# Mutating a minibinder against glutathione transferase FosA

The target was bacterial glutathione transferase FosA.

Target sequence: MITGLNHLNLSVSNIEKSFSFYTQKLNCKPLAKWKRGAYLLAGDLWLCLSLKSNTDSQISSDYTHYAFTVTPEKLKWYRQNIEQLNLNLWQENTSEGDSLYILDPDHHKLELHIGNWQTRLAATKQNPYEDMIFFD

Starting binder sequence: SDEELKEEVARLREEFGATEDYSEKFRIMGAMWKLMDEVEDDEEFERVNALIASVPPDSFAEIREALQ

The predicted pose of the binder on its target:
Amino acid sequence: MITGLNHLNLSVSNIEKSFSFYTQKLNCKPLAKWKRGAYLLAGDLWLCLSLKSNTDSQISSDYTHYAFTVTPEKLKWYRQNIEQLNLNLWQENTSEGDSLYILDPDHHKLELHIGNWQTRLAATKQNPYEDMIFFD
Amino acid sequence: SDEELKEEVARLREEFGATEDYSEKFRIMGAMWKLMDEVEDDEEFERVNALIASVPPDSFAEIREALQ
Repeated sequence: MITGLNHLNLSVSNIEKSFSFYTQKLNCKPLAKWKRGAYLLAGDLWLCLSLKSNTDSQISSDYTHYAFTVTPEKLKWYRQNIEQLNLNLWQENTSEGDSLYILDPDHHKLELHIGNWQTRLAATKQNPYEDMIFFD
Repeated sequence: SDEELKEEVARLREEFGATEDYSEKFRIMGAMWKLMDEVEDDEEFERVNALIASVPPDSFAEIREALQ
């Protein structure tokens, strides 16, 4: 049986650029860096960067993304500093819980979110999505 | 251009070191991040990145807290 997410690995075109993005703009803790990779902590999540030899950098049209938890004060700060941080947004927030949707240097879709699954279920039980089923 | 980029990096590095104002340091960091996005040459990218990487993460956290 699965007991958790052990790590997330992102393919990147430039280790130094992505390392700087995650450690400086997102305040991830650096663990290790080498020519072809890096290990970081996003809170308690082990985040891996791997150098990829590929030339396609187009933004995917699908909704697949990775959400990181931030505090309400930090999310407010990010919103106030989008221009100063040179953040690129990929979506407006339309879901319960406050979010900011940003791209990393390789256009991986990221979300900064202040909610959790409990607040989402509570909100959606009041206003369910079409054909939504809840499990106890 | 290469020459313009080298001048801009040198100017930003000097300005960052010359100020103790966290608002100004943050503005200068924003300018550095914009240069990183515009740089196509790997050698020049490493110079800009090294400038940003010389700012410890703790210093960035202090700048963010001071600007609340």

All structures and binding effects described here were predicted by computation, not measured.

## Candidate 1: F26T and M29T

F26T with M29T was predicted to be damaging relative to the starting design. Both mutations replaced large hydrophobic side chains in the binder's second helix with small, polar threonine. Neither design could be placed reliably on the target, so no contact accounted for the difference.

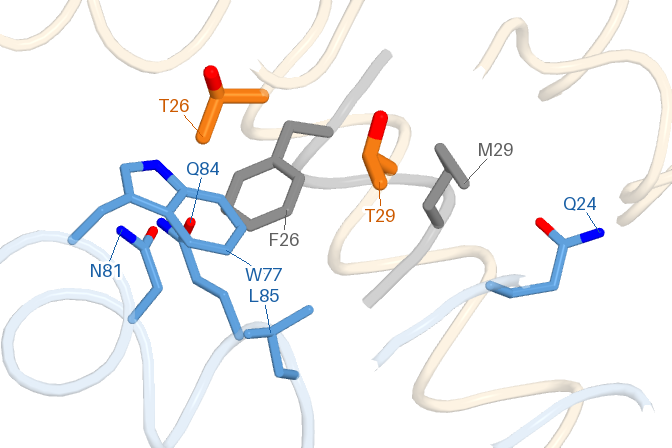
F26T and M29T are shown with target Gln24, Trp77, Asn81, Gln84 and Leu85, with old side chains in gray, new ones in orange and target residues in blue. In every panel, a dashed line is a polar contact in that particular model; the text goes by what most predictions agree on, which may be fewer bonds.

## Candidate 2: F26Y and F45Y

Predicted affinity was lower with F26Y and F45Y. Each added a hydroxyl to an aromatic ring, in the binder's second and third helices respectively. The binding mode remained uncertain, and the two effects could not be separated.

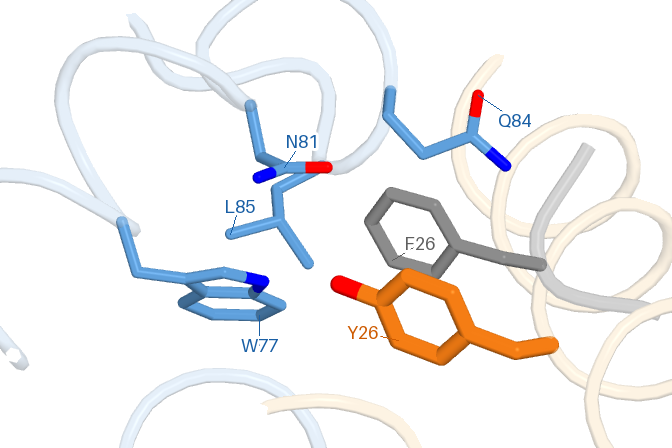
F26Y is shown with target Trp77, Asn81, Gln84 and Leu85.

## Candidate 3: F26Q and F45D

Computed binding went down with F26Q and F45D. The same two rings gave way to an amide and a carboxylate. Losing hydrophobic surface may have been costly, but there was no trustworthy complex in which to check this.

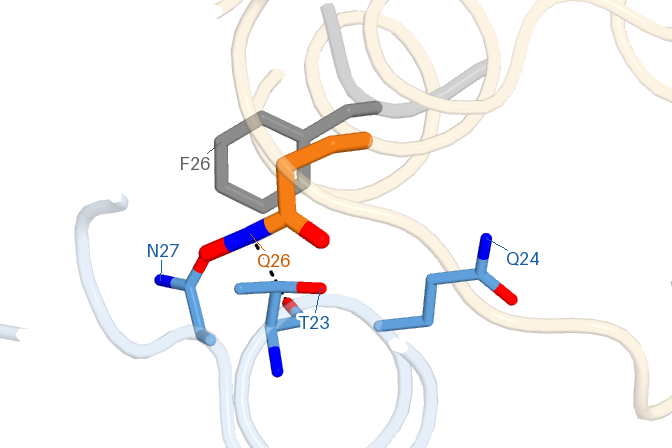
F26Q is shown with target Thr23, Gln24 and Asn27, with the old binder laid onto the new pose.

## Candidate 4: R27K

R27K was predicted to be tolerated, with no clear gain. It kept a positive charge in the binder's second helix, and the placement on the target stayed unresolved. The starting design remained the current lead.

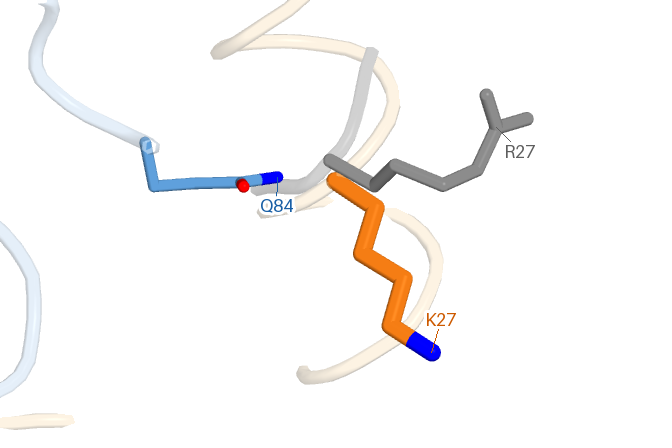
R27K is shown with target Gln84.

## Candidate 5: I52Y and P57Y

I52Y and P57Y left predicted affinity about the same. The tyrosines added aromatic surface to the binder's third and fourth helices without producing a well-defined complex, and neither was kept.

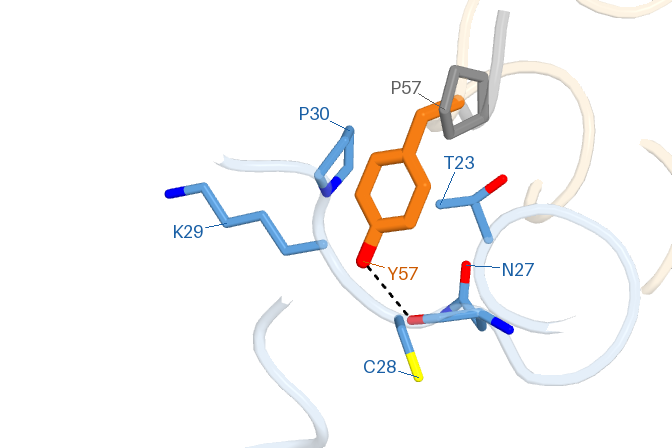
P57Y is shown with target Thr23, Asn27, Cys28, Lys29 and Pro30.

## Candidate 6: F45W and V55I

Together, F45W and V55I were predicted to stabilize the complex, and this candidate became the current lead. The binder now settled into a credible position. Trp45, in its third helix, lay against Glu16 and Lys17 on a target helix, while Ile55, in a binder loop, made no consistent contact. A broad indole ring can cover the aliphatic stems of such charged residues, which made Trp45 the likelier contributor, although it was not tested alone.

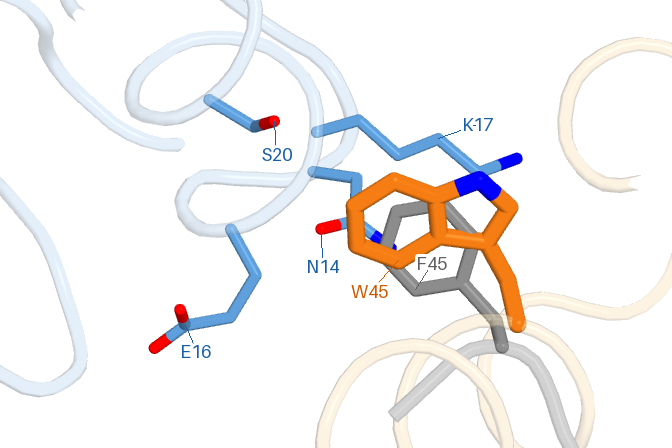
F45W is shown with target Asn14, Glu16, Lys17 and Ser20.

## Candidate 7: D42Y and Q68N

Against the new lead, D42Y with Q68N was predicted to be damaging. Asp42, in the binder's third helix, had rested against target Asn14 and formed a salt bridge with Lys17. The binder's terminal Gln68 had hydrogen-bonded to target Lys74 and packed against both it and Trp77. With the charge removed and the amide side chain shortened, the docking became uncertain again. Either mutation could have been responsible.

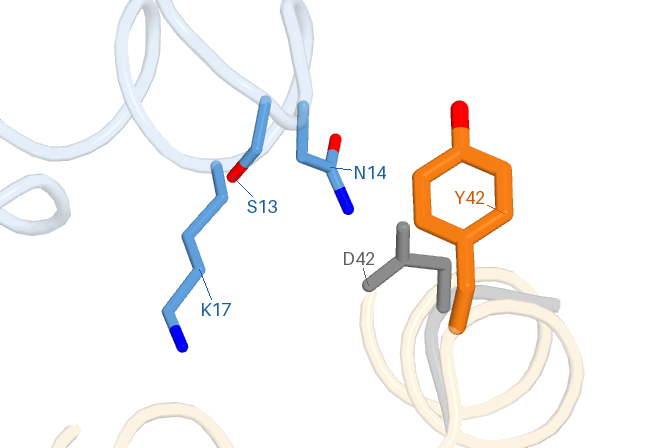
D42Y is shown with target Ser13, Asn14 and Lys17.

## Candidate 8: D37H

D37H alone lowered predicted affinity. Asp37, in the binder's second helix, had made a salt bridge with target Lys25 and a hydrogen bond with Asn86 in a target loop. The histidine variant had no dependable placement, perhaps because a bulkier, mostly neutral ring suited these polar partners less well than a compact carboxylate.

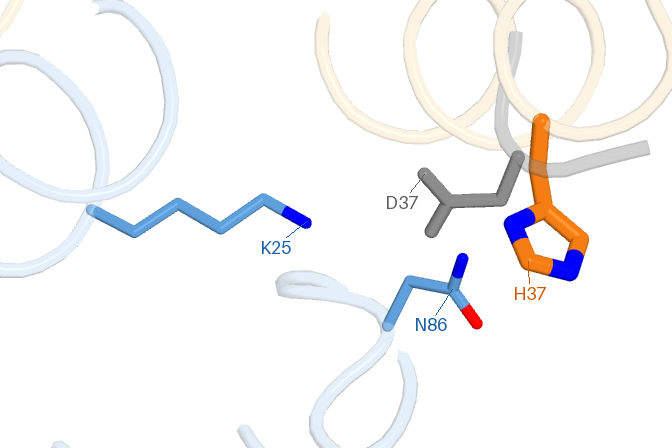
D37H is shown with target Lys25 and Asn86.

## Candidate 9: F26S and D37H

Computed binding fell steeply with F26S and D37H, and the complex was poorly defined. Binder Phe26 had packed against the target's helical patch of Trp77, Asn81, Gln84 and Leu85, with its backbone hydrogen-bonded to Gln84. The drop exceeded that of D37H alone, suggesting an added cost from serine, which is too small to cover this surface.

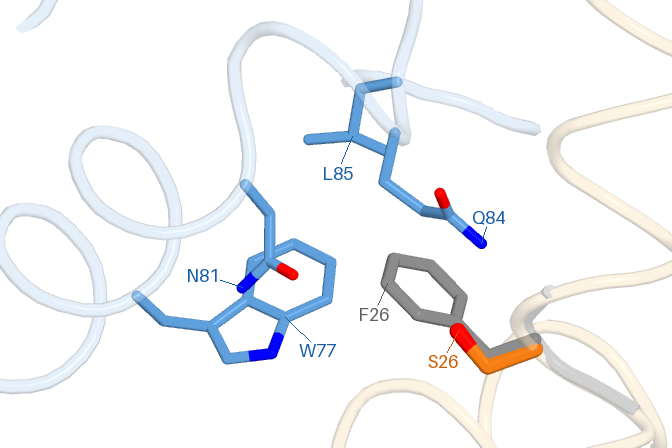
F26S is shown with target Trp77, Asn81, Gln84 and Leu85, with the variant laid onto the earlier design's pose.

## Candidate 10: E65D

Predicted affinity was essentially unchanged by E65D. Glu65, in the binder's fourth helix, had formed a salt bridge with target Lys74, whereas the shorter aspartate found no lasting partner. That ion pair apparently contributed little, as is common for salt bridges exposed to water. The mutation was not kept.

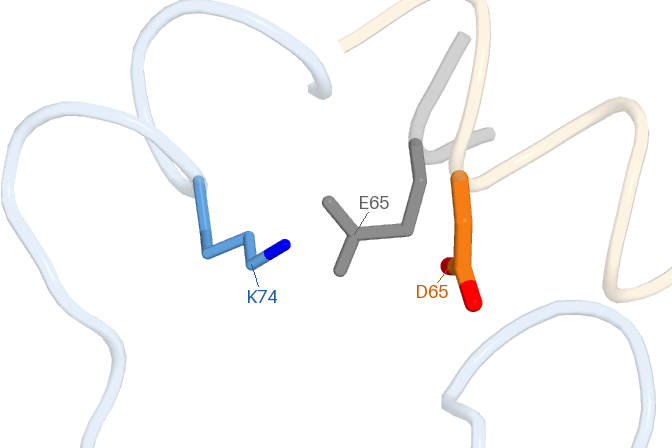
E65D is shown with target Lys74.

## Candidate 11: V48A and R64Y

V48A and R64Y raised predicted affinity greatly, and both entered the current lead. Position 48, in the binder's third helix, had no persistent target contact before or after. In the fourth helix, Arg64 had hydrogen-bonded to the target's Gln24 backbone and to Asn27, and packed against Asn27 and Trp77. Tyr64 gave up the hydrogen bond to Asn27, kept the other interactions and added packing against Gln24. A rigid ring with a polar tip plausibly fitted this mixed surface better than flexible arginine, though V48A may also have helped.

Elsewhere, binder Pro57 came to rest on Pro30 in a target strand. Binder Asp37 lost its salt bridge to Lys25, and binder Asp42 its packing against Asn14.

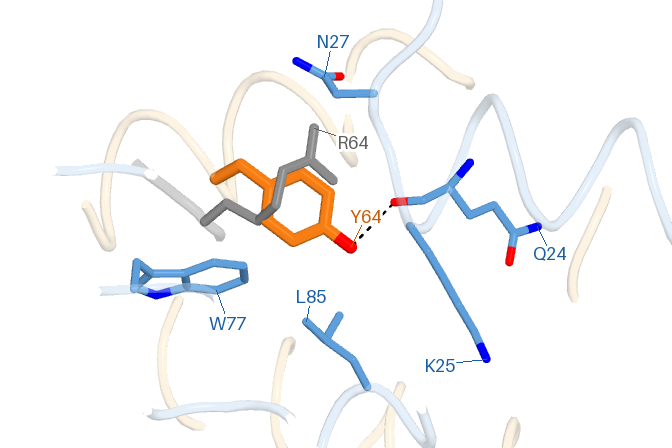
R64Y is shown with target Gln24, Lys25, Asn27, Trp77 and Leu85.

## Candidate 12: F26E

F26E was predicted to destabilize the complex severely. The binder's ring had covered target Trp77, Asn81, Gln84 and Leu85, and with glutamate in its place no convincing binding mode remained. This single mutation isolated the importance of Phe26. The likely costs were lost hydrophobic packing and a charge brought up against tryptophan and leucine.

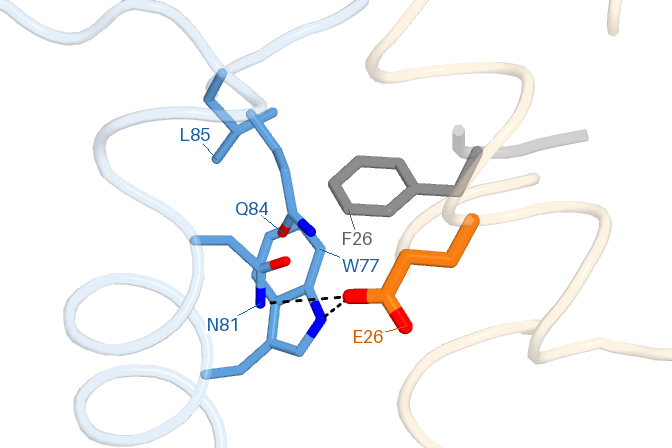
F26E is shown with target Trp77, Asn81, Gln84 and Leu85.

## Candidate 13: A61S

Computed binding went up with A61S, which joined the current lead. Ala61, in the binder's fourth helix, had only grazed Asn27 in a target loop, and serine formed a hydrogen bond with it. The hydroxyl probably helped by giving that amide a partner while adding little bulk. The salt bridge between binder Asp37 and target Lys25 also returned.

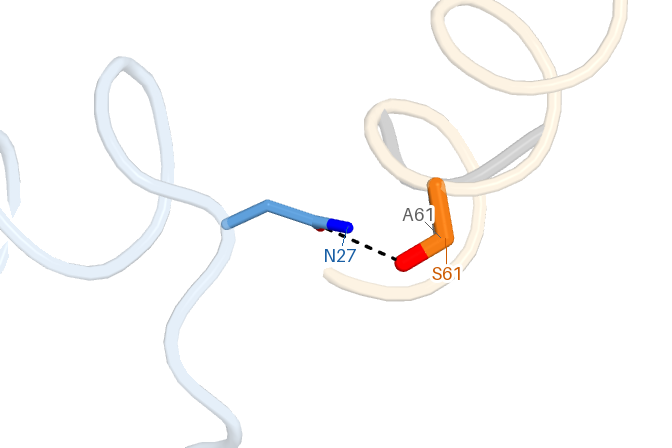
A61S is shown with target Asn27.

## Candidate 14: F26Y

With F26Y on its own, predicted affinity was much lower. Binder Tyr26 still packed against target Trp77, Asn81 and Gln84, kept its backbone hydrogen bond to Gln84 and gained a hydrogen bond to Asn81. However, it lost contact with Leu85, and the backbone of neighboring binder Arg27 no longer bonded to Gln84. Accommodating the hydroxyl may have shifted the ring out of a close fit. As with the other replacements at this position, the site appeared to prefer a wholly nonpolar ring.

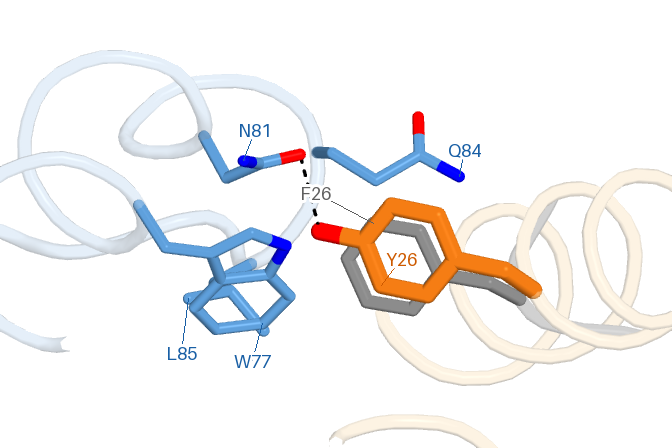
F26Y is shown with target Trp77, Asn81, Gln84 and Leu85.

## Candidate 15: E38A

E38A was predicted to be advantageous and was carried into the current lead. Neither glutamate nor alanine at this position in the binder's second helix engaged the target consistently, so contacts did not explain the gain. Alanine may have steadied the helix or eased repulsion among the binder's nearby acidic residues.

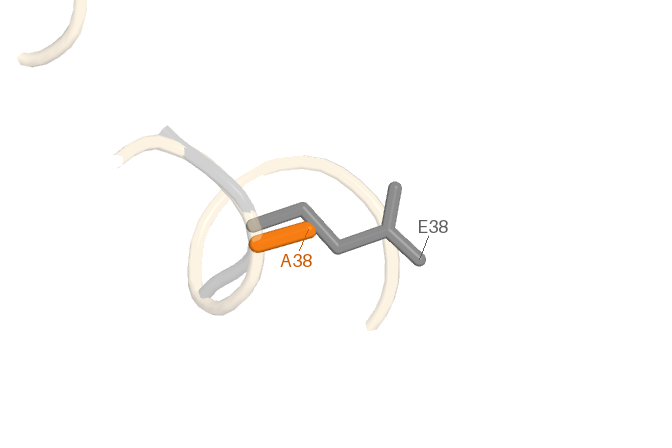
E38A is shown with no target residue close enough to be drawn.

## Candidate 16: D37T and D42E

The pairing of D37T and D42E reduced computed binding. Binder Thr37 merely brushed target Asn86, losing the aspartate's hydrogen bond there and its salt bridge to Lys25. Binder Glu42 hydrogen-bonded to target Asn14, but the salt bridge to Lys17 was gone, suggesting that reach mattered as well as charge. Binder Glu46 gained packing against target Glu16, and binder Asn49 a hydrogen bond to target Ser20, but these evidently did not compensate. Neither mutation was kept, and their separate costs remained unknown.

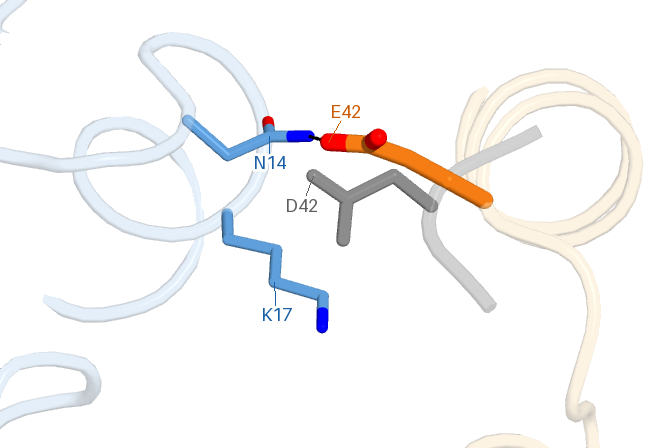
D42E is shown with target Asn14 and Lys17.

## The final design

Candidate 15 was the best overall, carrying E38A, F45W, V48A, V55I, A61S and R64Y. Its predicted affinity was far higher than that of the starting design, and its interface was modelled with confidence.

Final binder sequence: SDEELKEEVARLREEFGATEDYSEKFRIMGAMWKLMDAVEDDEEWERANALIASIPPDSFSEIYEALQ

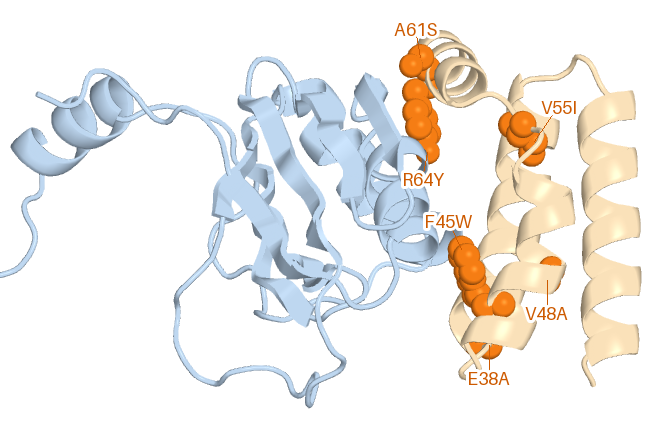
The whole final complex is shown with the target in pale blue, the binder in pale orange and side chains that differ from the start as orange spheres.

## What FosA wants from a binder

The predictions favored aromatic anchors supported by well-placed polar groups. The clearest requirement was phenylalanine at binder position 26, against target Trp77, Asn81, Gln84 and Leu85. Binder Tyr64 suited target Gln24, Asn27 and Trp77, and binder Trp45 suited target Glu16 and Lys17, although each arrived with a second mutation. Binder Trp33 and Phe60 also packed against target Gln24 but were never varied.

Around these rings, the models preferred a small hydroxyl at binder position 61 for target Asn27, aspartate at 37 for Lys25 and Asn86, and probably aspartate at 42 for Lys17. Away from the contacts, alanine was favored over glutamate at binder position 38, while the salt bridge from position 65 appeared dispensable. The predictions argued against replacing either aspartate and, most strongly, against any polar or charged side chain at position 26, even tyrosine.